Side-chain replacements in a nanobody against UPF0235 protein GX846_02815

The target is the bacterial UPF0235 protein GX846_02815: MKKRVPDSTFTDIDARIIPKSSRNEITALEQGIVKIRVTAPPVDGLANRAVIELISKKFKIPKKNIEIISGDKSKNKRIRVHGISCLDF

Starting nanobody, numbered sequentially: QVQLVETGGGLVQAGGSLRLSCATSGFISDSYNMGWYRQAPGKERELVASIFGEKFILYADSVKGRFTISRDNAKNTISLEMNSLKPDDTAVYYCNISSFLDDDDDNWGQGTQVTVSS

Folding the sequences together gives this model.
């Protein structure tokens, strides 16, 4: 029996985070992976909030639709963006 | 600033197709995020589709499979092919080009109206 298509509207982005950079920057590395530089240090959620802020600003997506779903304390993070689908990320 | 001009909007019946085009006044490069946003009456402007570099393409879930974004760097244009249009797609559609390297380099067109009748 064929399973029902999921009702949720989100996509996940795999990102390599580089904190304490000289500038904020998003670079596509390959399908499904981005490199994200933030000036914020990697302490007390500062880098994580800076990542969310940068994605929100650059893609013009509300911050409430962006969450880090894994890798809170890792340079390799999975970021969920609600209401968005991605082709060949 | 780069000037952006949207064309291709109009009135179409549900199930129909439209192609939006955005002509830019300047050179566009792989460092720019380029996209289409829409605003329906009483709603906030929302992302429809964007393209960064050659391969980083995002679509709103509501349009995936129906809309296709593309760019033509030789013609300095960005296009949105819209198929299987629904009344909920009715909005003013805006072209945007912004630099991921320069926070102040954010450019919007004037918008083009798309109206989908039932």
């Amino acid at each position: 029996m064929k399973k029902r298509v999921p009702d949720s509207t989100f996509t996940d982005i795999d990102a390599r985070i580089i904190p304490k950079s000289s500038r904020n920057e998003i670079t596509a590395l390959e399908q499904g992976i981005v490199k994200i530089r933030v000036t914020a240090p990697p302490v007390d959620g500062l880098a994580n909030r800076a990542v969310i802020e940068l994605i929100s600003k650059k893609f013009k997506i509300p911050k409430k639709n962006i969450e880090i779903i894994s890798g809170d304390k890792s340079k390799n993070k999975r970021i969920r963006v609600h209401g968005i689908s991605c082709l060949d990320f | 600033q780069v000037q952006l001009v949207e064309t291709g909007g109009g009135l179409v019946q549900a199930g129909g197709s439209l192609r939006l085009s955005c002509a830019t006044s300047g050179f566009i490069s792989d460092s720019y995020n380029m996209g289409w946003y829409r605003q329906a009456p009483g709603k906030e402007r929302e992302l429809v589709a964007s393209i960064f570099g050659e391969k980083f393409i995002l679509y709103a879930d509501s349009v995936k499979g129906r809309f296709t974004i593309s760019r033509d760097n030789a013609k300095n244009t960005i296009s949105l092919e819209m198929n299987s249009l629904k009344p909920d797609d009715t909005a003013v559609y805006y072209c945007n080009i912004s630099s991921f390297l320069d926070d102040d380099d954010d450019n919007w067109g004037q918008g083009t109206q798309v109206t989908v009748s039932s």

All structures and binding effects here are model predictions, so experiments might show something different.

Trial 1. Y59D changes a CDR2 tyrosine that pairs backbones with target S85 and rests against target L87. The replacement is predicted to compromise affinity, and the parent sequence stays. No reliable pose emerges. A short, charged side chain probably makes a poor neighbour for leucine.

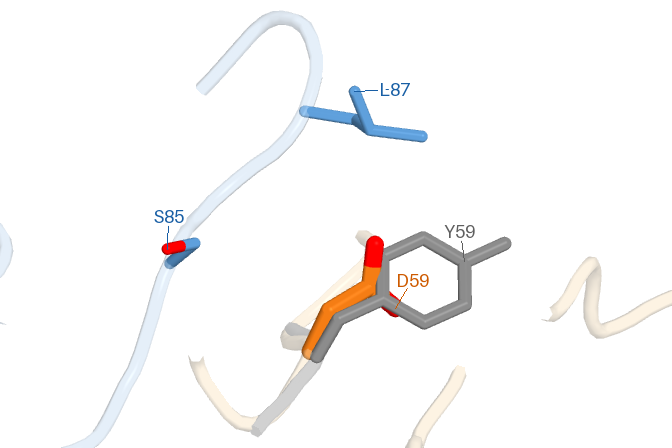
Y59D overlaid on the parent pose near target S85 and L87, with the old side chain gray, the new one orange and target residues blue. The close-ups each come from a single predicted structure, whose polar contacts are dashed; the description keeps to bonds found in a majority of the models.

Trial 2. F56Y adds a hydroxyl to a CDR2 ring touching target I13, V34 and F59. In the model this appears to weaken binding, so it is dropped. The pose is uncertain, but that greasy patch may tolerate a polar group badly.

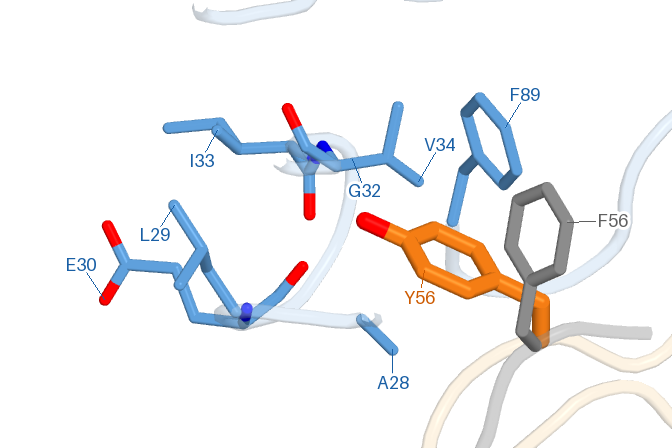
F56Y overlaid on the parent pose near target A28, G32 and V34.

Trial 3. F52T+F56M+N96Q+S99F replaces both CDR2 phenylalanines, of which F52 contacts target I26 and T27. Binder N96 grazes target K60, and binder S99 hydrogen-bonds through its backbone to target K58. The set weakens predicted binding and is discarded. Without a dependable pose, no single replacement can be blamed.

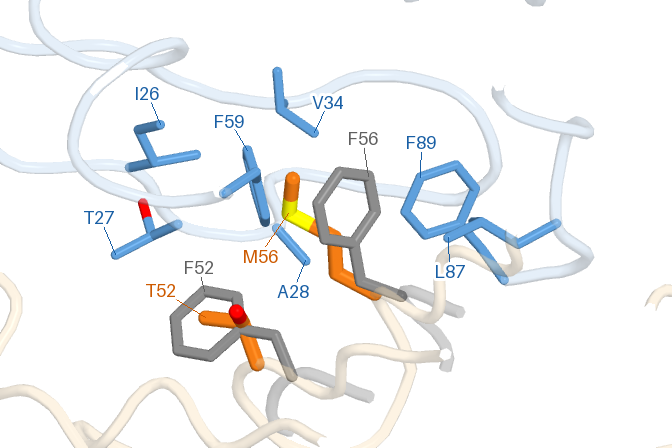
F52T and F56M near target I26, T27, V34 and F59.

Trial 4. F100Q replaces a CDR3 ring lying against target I26, K58 and F59. This variant is predicted to bind more tightly and becomes the parent sequence. Q100 pairs backbones with target I26 and touches target T27, while binder F52 now meets target K58 and F59. Flexible glutamine may let the loop settle along the target strand.

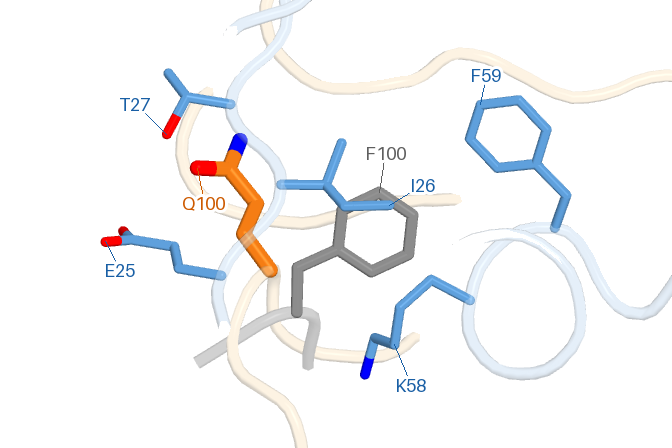
F100Q near target I26, T27, K58 and F59.

Trial 5. F52V shrinks the binder side chain now covering target K58 and F59. The variant is expected to associate far less readily and is set aside. It has no trustworthy pose. With these neighbours, valine plausibly leaves a gap the ring used to fill.

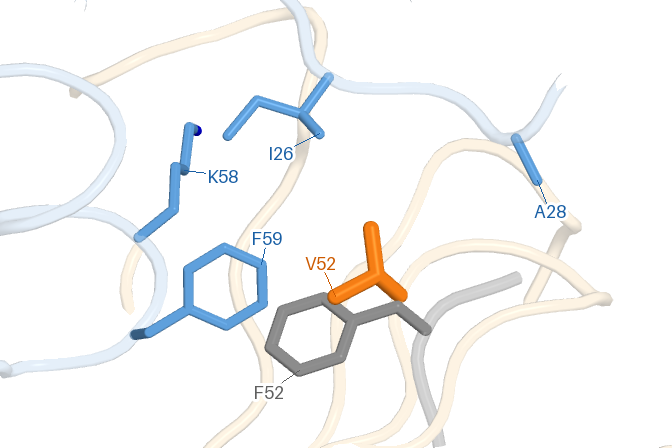
F52V near target I26, K58 and F59.

Trial 6. I57V trims a binder residue whose backbone hydrogen-bonds to target Q31 and L87. With it, the modelled hold on the target stays about the same, and the parent sequence keeps isoleucine. Both bonds survive, which suggests the backbone does most of the work here.

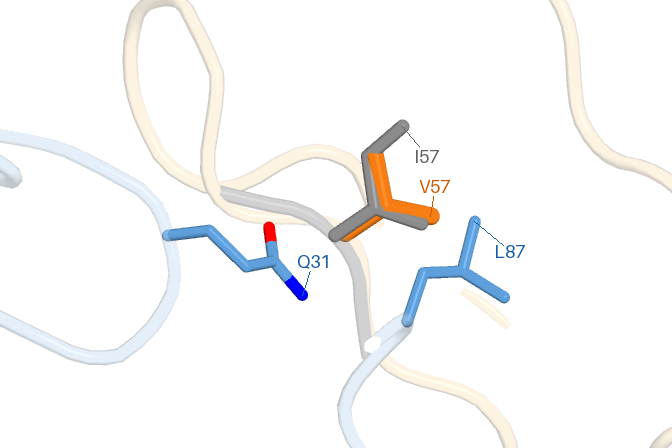
I57V near target Q31 and L87.

Trial 7. N33I+M34T alters CDR1, where N33 only brushes target K58 and M34 makes no lasting contact. The pair is predicted to boost affinity and is carried forward. I33 nestles against target I26, K58 and F59, and binder Y37 and S50 also reach F59, while T34 stays out of contact. Better nonpolar coverage of target F59 is a likely reason, though neither replacement is tested alone.

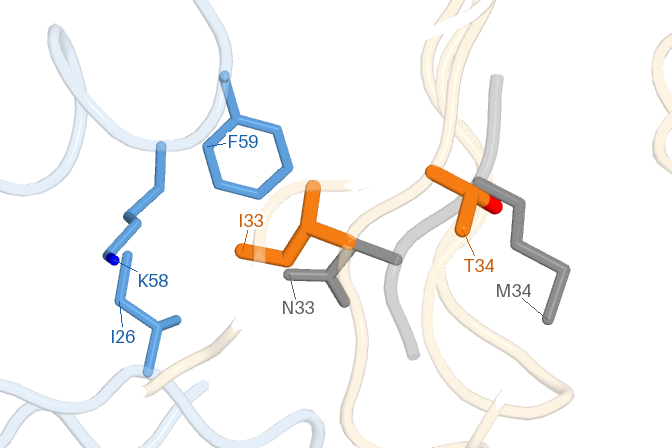
N33I and M34T near target I26, K58 and F59.

Trial 8. I33V+S98D+Q100L+L101I shortens the new isoleucine and alters CDR3. There, S98 and L101 contact target K58, while Q100 touches target E25 and now hydrogen-bonds through its side chain to the target I26 backbone. Computed binding appears to suffer badly, so none is kept. Leucine cannot make that side-chain bond, but with no reliable pose the cause remains open.

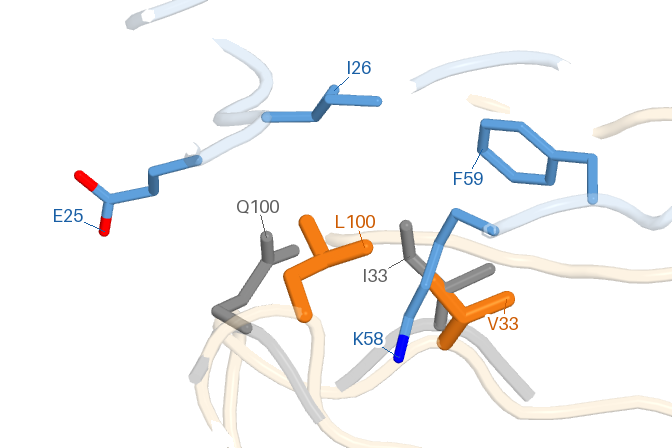
I33V and Q100L near target E25, I26, K58 and F59.

Trial 9. F56N+L58V+S98Y+Q100N shortens the binder's F56, which sits among target I13, A28, G32, V34 and F59, and its L58, which touches target F59 and I84. It also alters the CDR3 contacts with target K58 and I26. Together these greatly weaken predicted binding and are dropped. The pose is unresolved, though lost hydrophobic bulk in CDR2 could contribute.

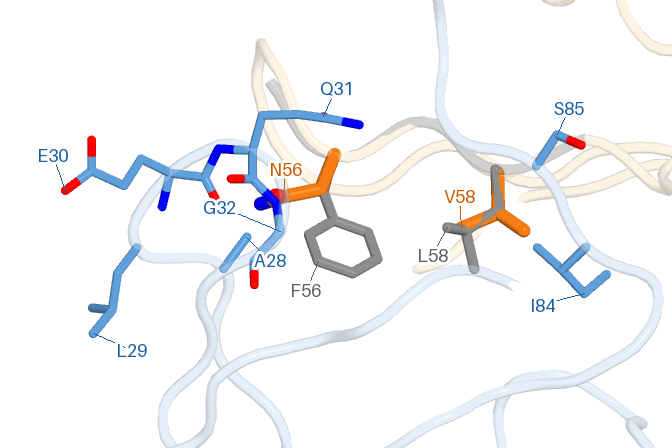
F56N and L58V overlaid on the parent pose near target A28, G32 and I84.

Trial 10. Q100F restores the original ring in place of the glutamine beside target E25 and I26. This variant is predicted to bind less tightly, so glutamine stays. F100 pairs backbones with target I26 and touches target T27, but cannot offer a side-chain hydrogen bond. The result agrees with trial 4 and suggests that backbone pairing alone does not explain glutamine's advantage.

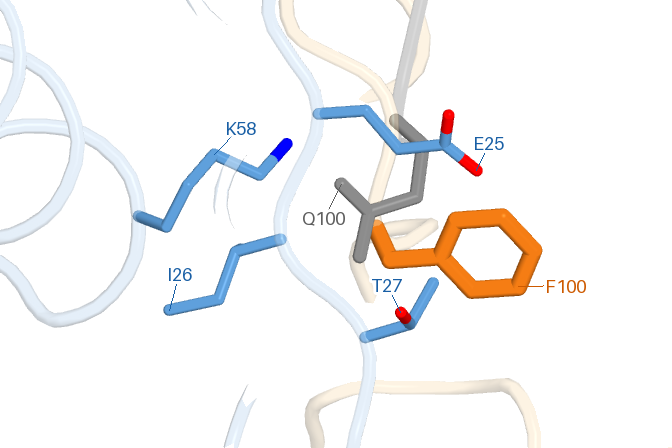
Q100F near target E25, I26 and T27.

Trial 11. F52W+F56Y enlarges both CDR2 rings, which share target A28 and F59. The variant is expected to associate less readily and is not kept. W52 additionally reaches target V34. Y56 hydrogen-bonds to the target G32 backbone but leaves A28 and F59. As trial 2 hints, the hydroxyl may cost more than it earns, though tryptophan could share the blame.

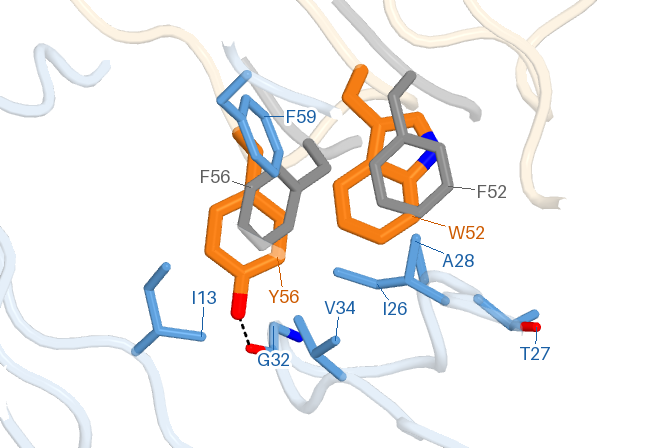
F52W and F56Y near target A28, G32, V34 and F59.

Trial 12. L101Y+D106Q changes the binder leucine whose backbone bonds to target K58 and an aspartate that skims target K60. With both present, the modelled hold loosens sharply, and the parent sequence stands. No convincing pose remains. Extra bulk or lost negative charge near these lysines might be responsible.

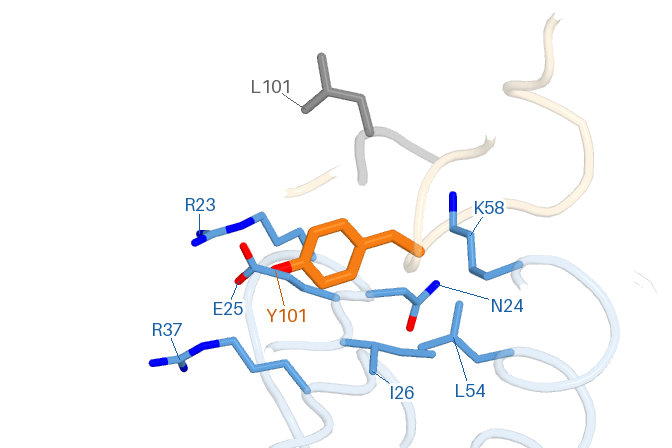
L101Y overlaid on the parent pose near target E25, I26 and K58.

Trial 13. Y59F+S99Y removes the hydroxyl from the binder ring on target L87 and enlarges the serine bonded to target K58. The pair is predicted to leave affinity roughly unchanged and is not adopted. Binder F59 retains the contacts with target S85 and L87, so the hydroxyl looks dispensable. Y99 finds no steady partner.

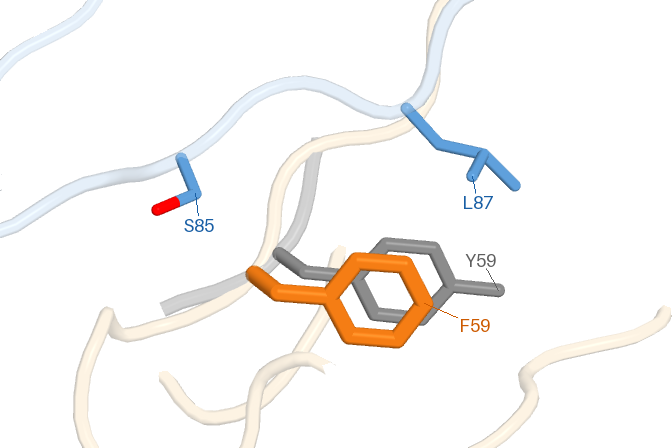
Y59F near target S85 and L87.

Trial 14. F56Q+S99D puts an amide where the binder ring meets target I13, V34 and F59, and an acid at the serine by target K58. In the model, binding appears much weaker, and both are rejected. D99 keeps the backbone bond, but Q56 merely grazes target A28. The vacated hydrophobic patch is the likelier cause.

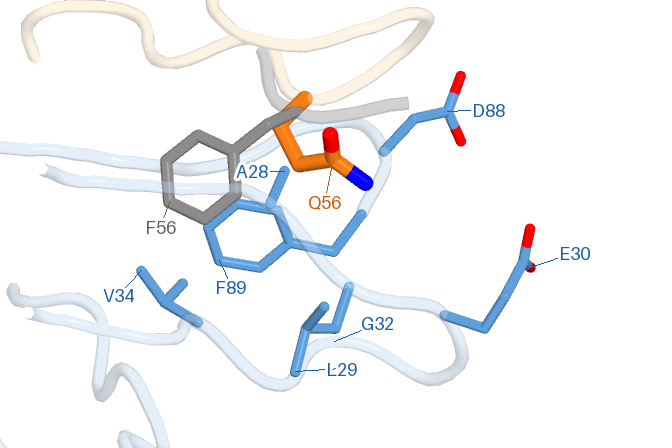
F56Q near target A28, G32 and V34.

Trial 15. Y59M again replaces the binder tyrosine beside target S85 and L87. It strengthens predicted binding and joins the parent sequence. M59 keeps both contacts, and binder D105 gains contacts with target K57, K58 and K60. Methionine may mould to leucine better than a ring does, although the local contacts do not explain the gain.

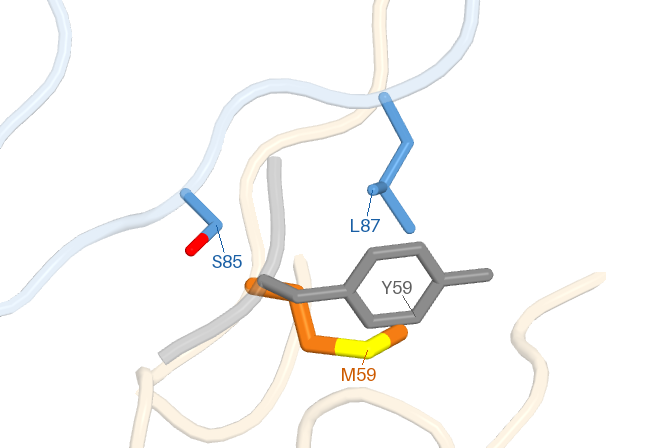
Y59M near target S85 and L87.

Trial 16. S50H enlarges a small binder residue against target F59. This variant is predicted to bind far less tightly, so serine stays. H50 still touches F59 and binder D106 gains a salt bridge to target K60, but binder D105 loses its lysine contacts. Histidine probably crowds a tight spot.

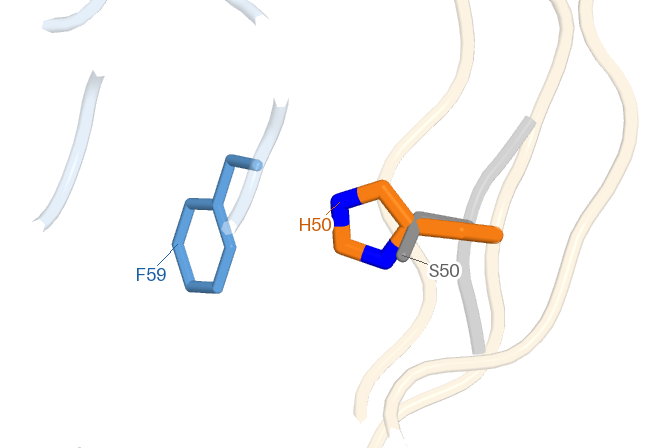
S50H near target F59.

Trial 17. F56Y+L58Y alters the binder's F56, now against target I13, A28, V34, C86 and F89, and its L58, against target F59, I84 and C86. The variant is expected to associate far less readily and is discarded. No reliable pose is found. Tyrosine at 56 already fares poorly alone, and another at 58 may overfill the nonpolar site.

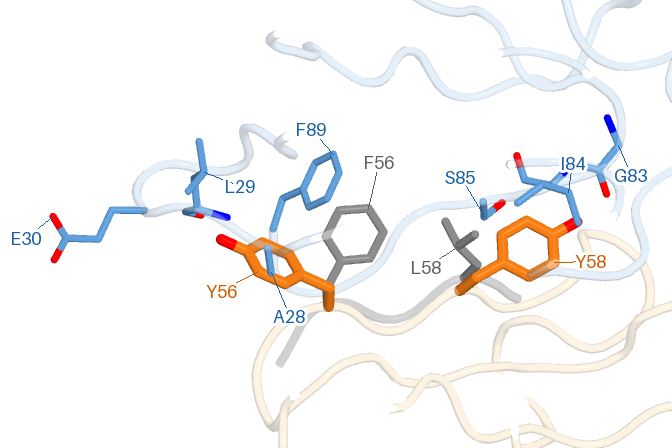
F56Y and L58Y overlaid on the parent pose near target A28, I84 and F89.

Trial 18. F52V+E54K+F56M+S98D replaces the binder's F52, on target I26, T27, A28 and F59, and the neighbouring F56 ring. Binder E54 has no steady contact, and binder S98 just brushes target K58. With all four present, the modelled hold tightens, and this becomes the parent sequence. V52 keeps target A28 and F59, K54 reaches target F89, M56 meets target A28, Q31, V34 and C86, and D98 forms a salt bridge with target K58. F52V, F56M and S98D all appear in earlier losing variants, so their value probably depends on their surroundings, and none earns the credit alone.

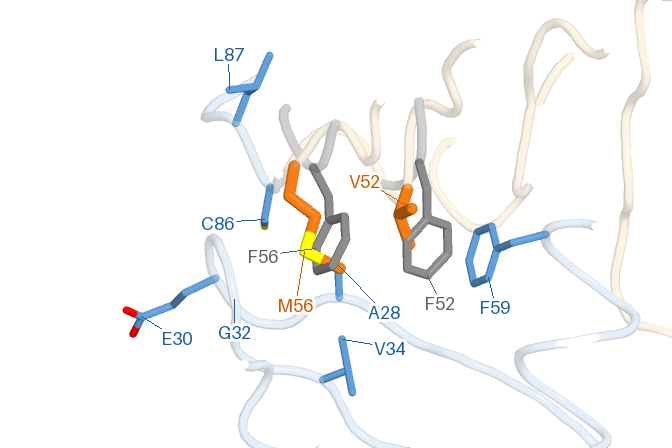
F52V and F56M near target A28, V34, F59 and C86.

The best design carries N33I+M34T+F52V+E54K+F56M+Y59M+S98D+F100Q. It has a confidently modelled interface and is predicted to bind far better than the start.

Final sequence: QVQLVETGGGLVQAGGSLRLSCATSGFISDSYITGWYRQAPGKERELVASIVGKKMILMADSVKGRFTISRDNAKNTISLEMNSLKPDDTAVYYCNIDSQLDDDDDNWGQGTQVTVSS

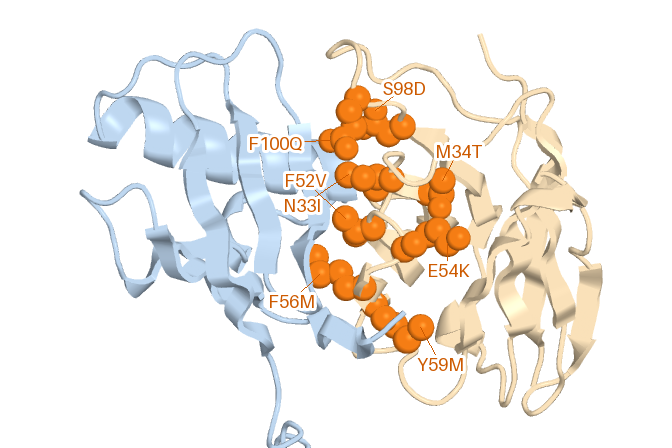
The final complex, with the target pale blue, the binder pale orange and side chains that differ from the start as orange spheres.

For this target, the predictions favor nonpolar coverage of its F59 by binder I33, Y37, V52 and L58, with a small residue at binder position 50. Position 56 suits a hydrophobic side chain, phenylalanine or methionine depending on context, facing target A28, V34 and C86. Binder positions 57, 59 and 61 pair backbones with target L87, S85 and G83, and methionine is the preferred side chain tried at 59. In CDR3, the predictions favor glutamine at 100 beside target I26, and the best design sets D98 and D105 against target K58 and K60.

They argue against polar groups at binder position 56, aspartate at 59, histidine at 50 and phenylalanine at 100. Shrinking position 52 is favored only in combination with other replacements.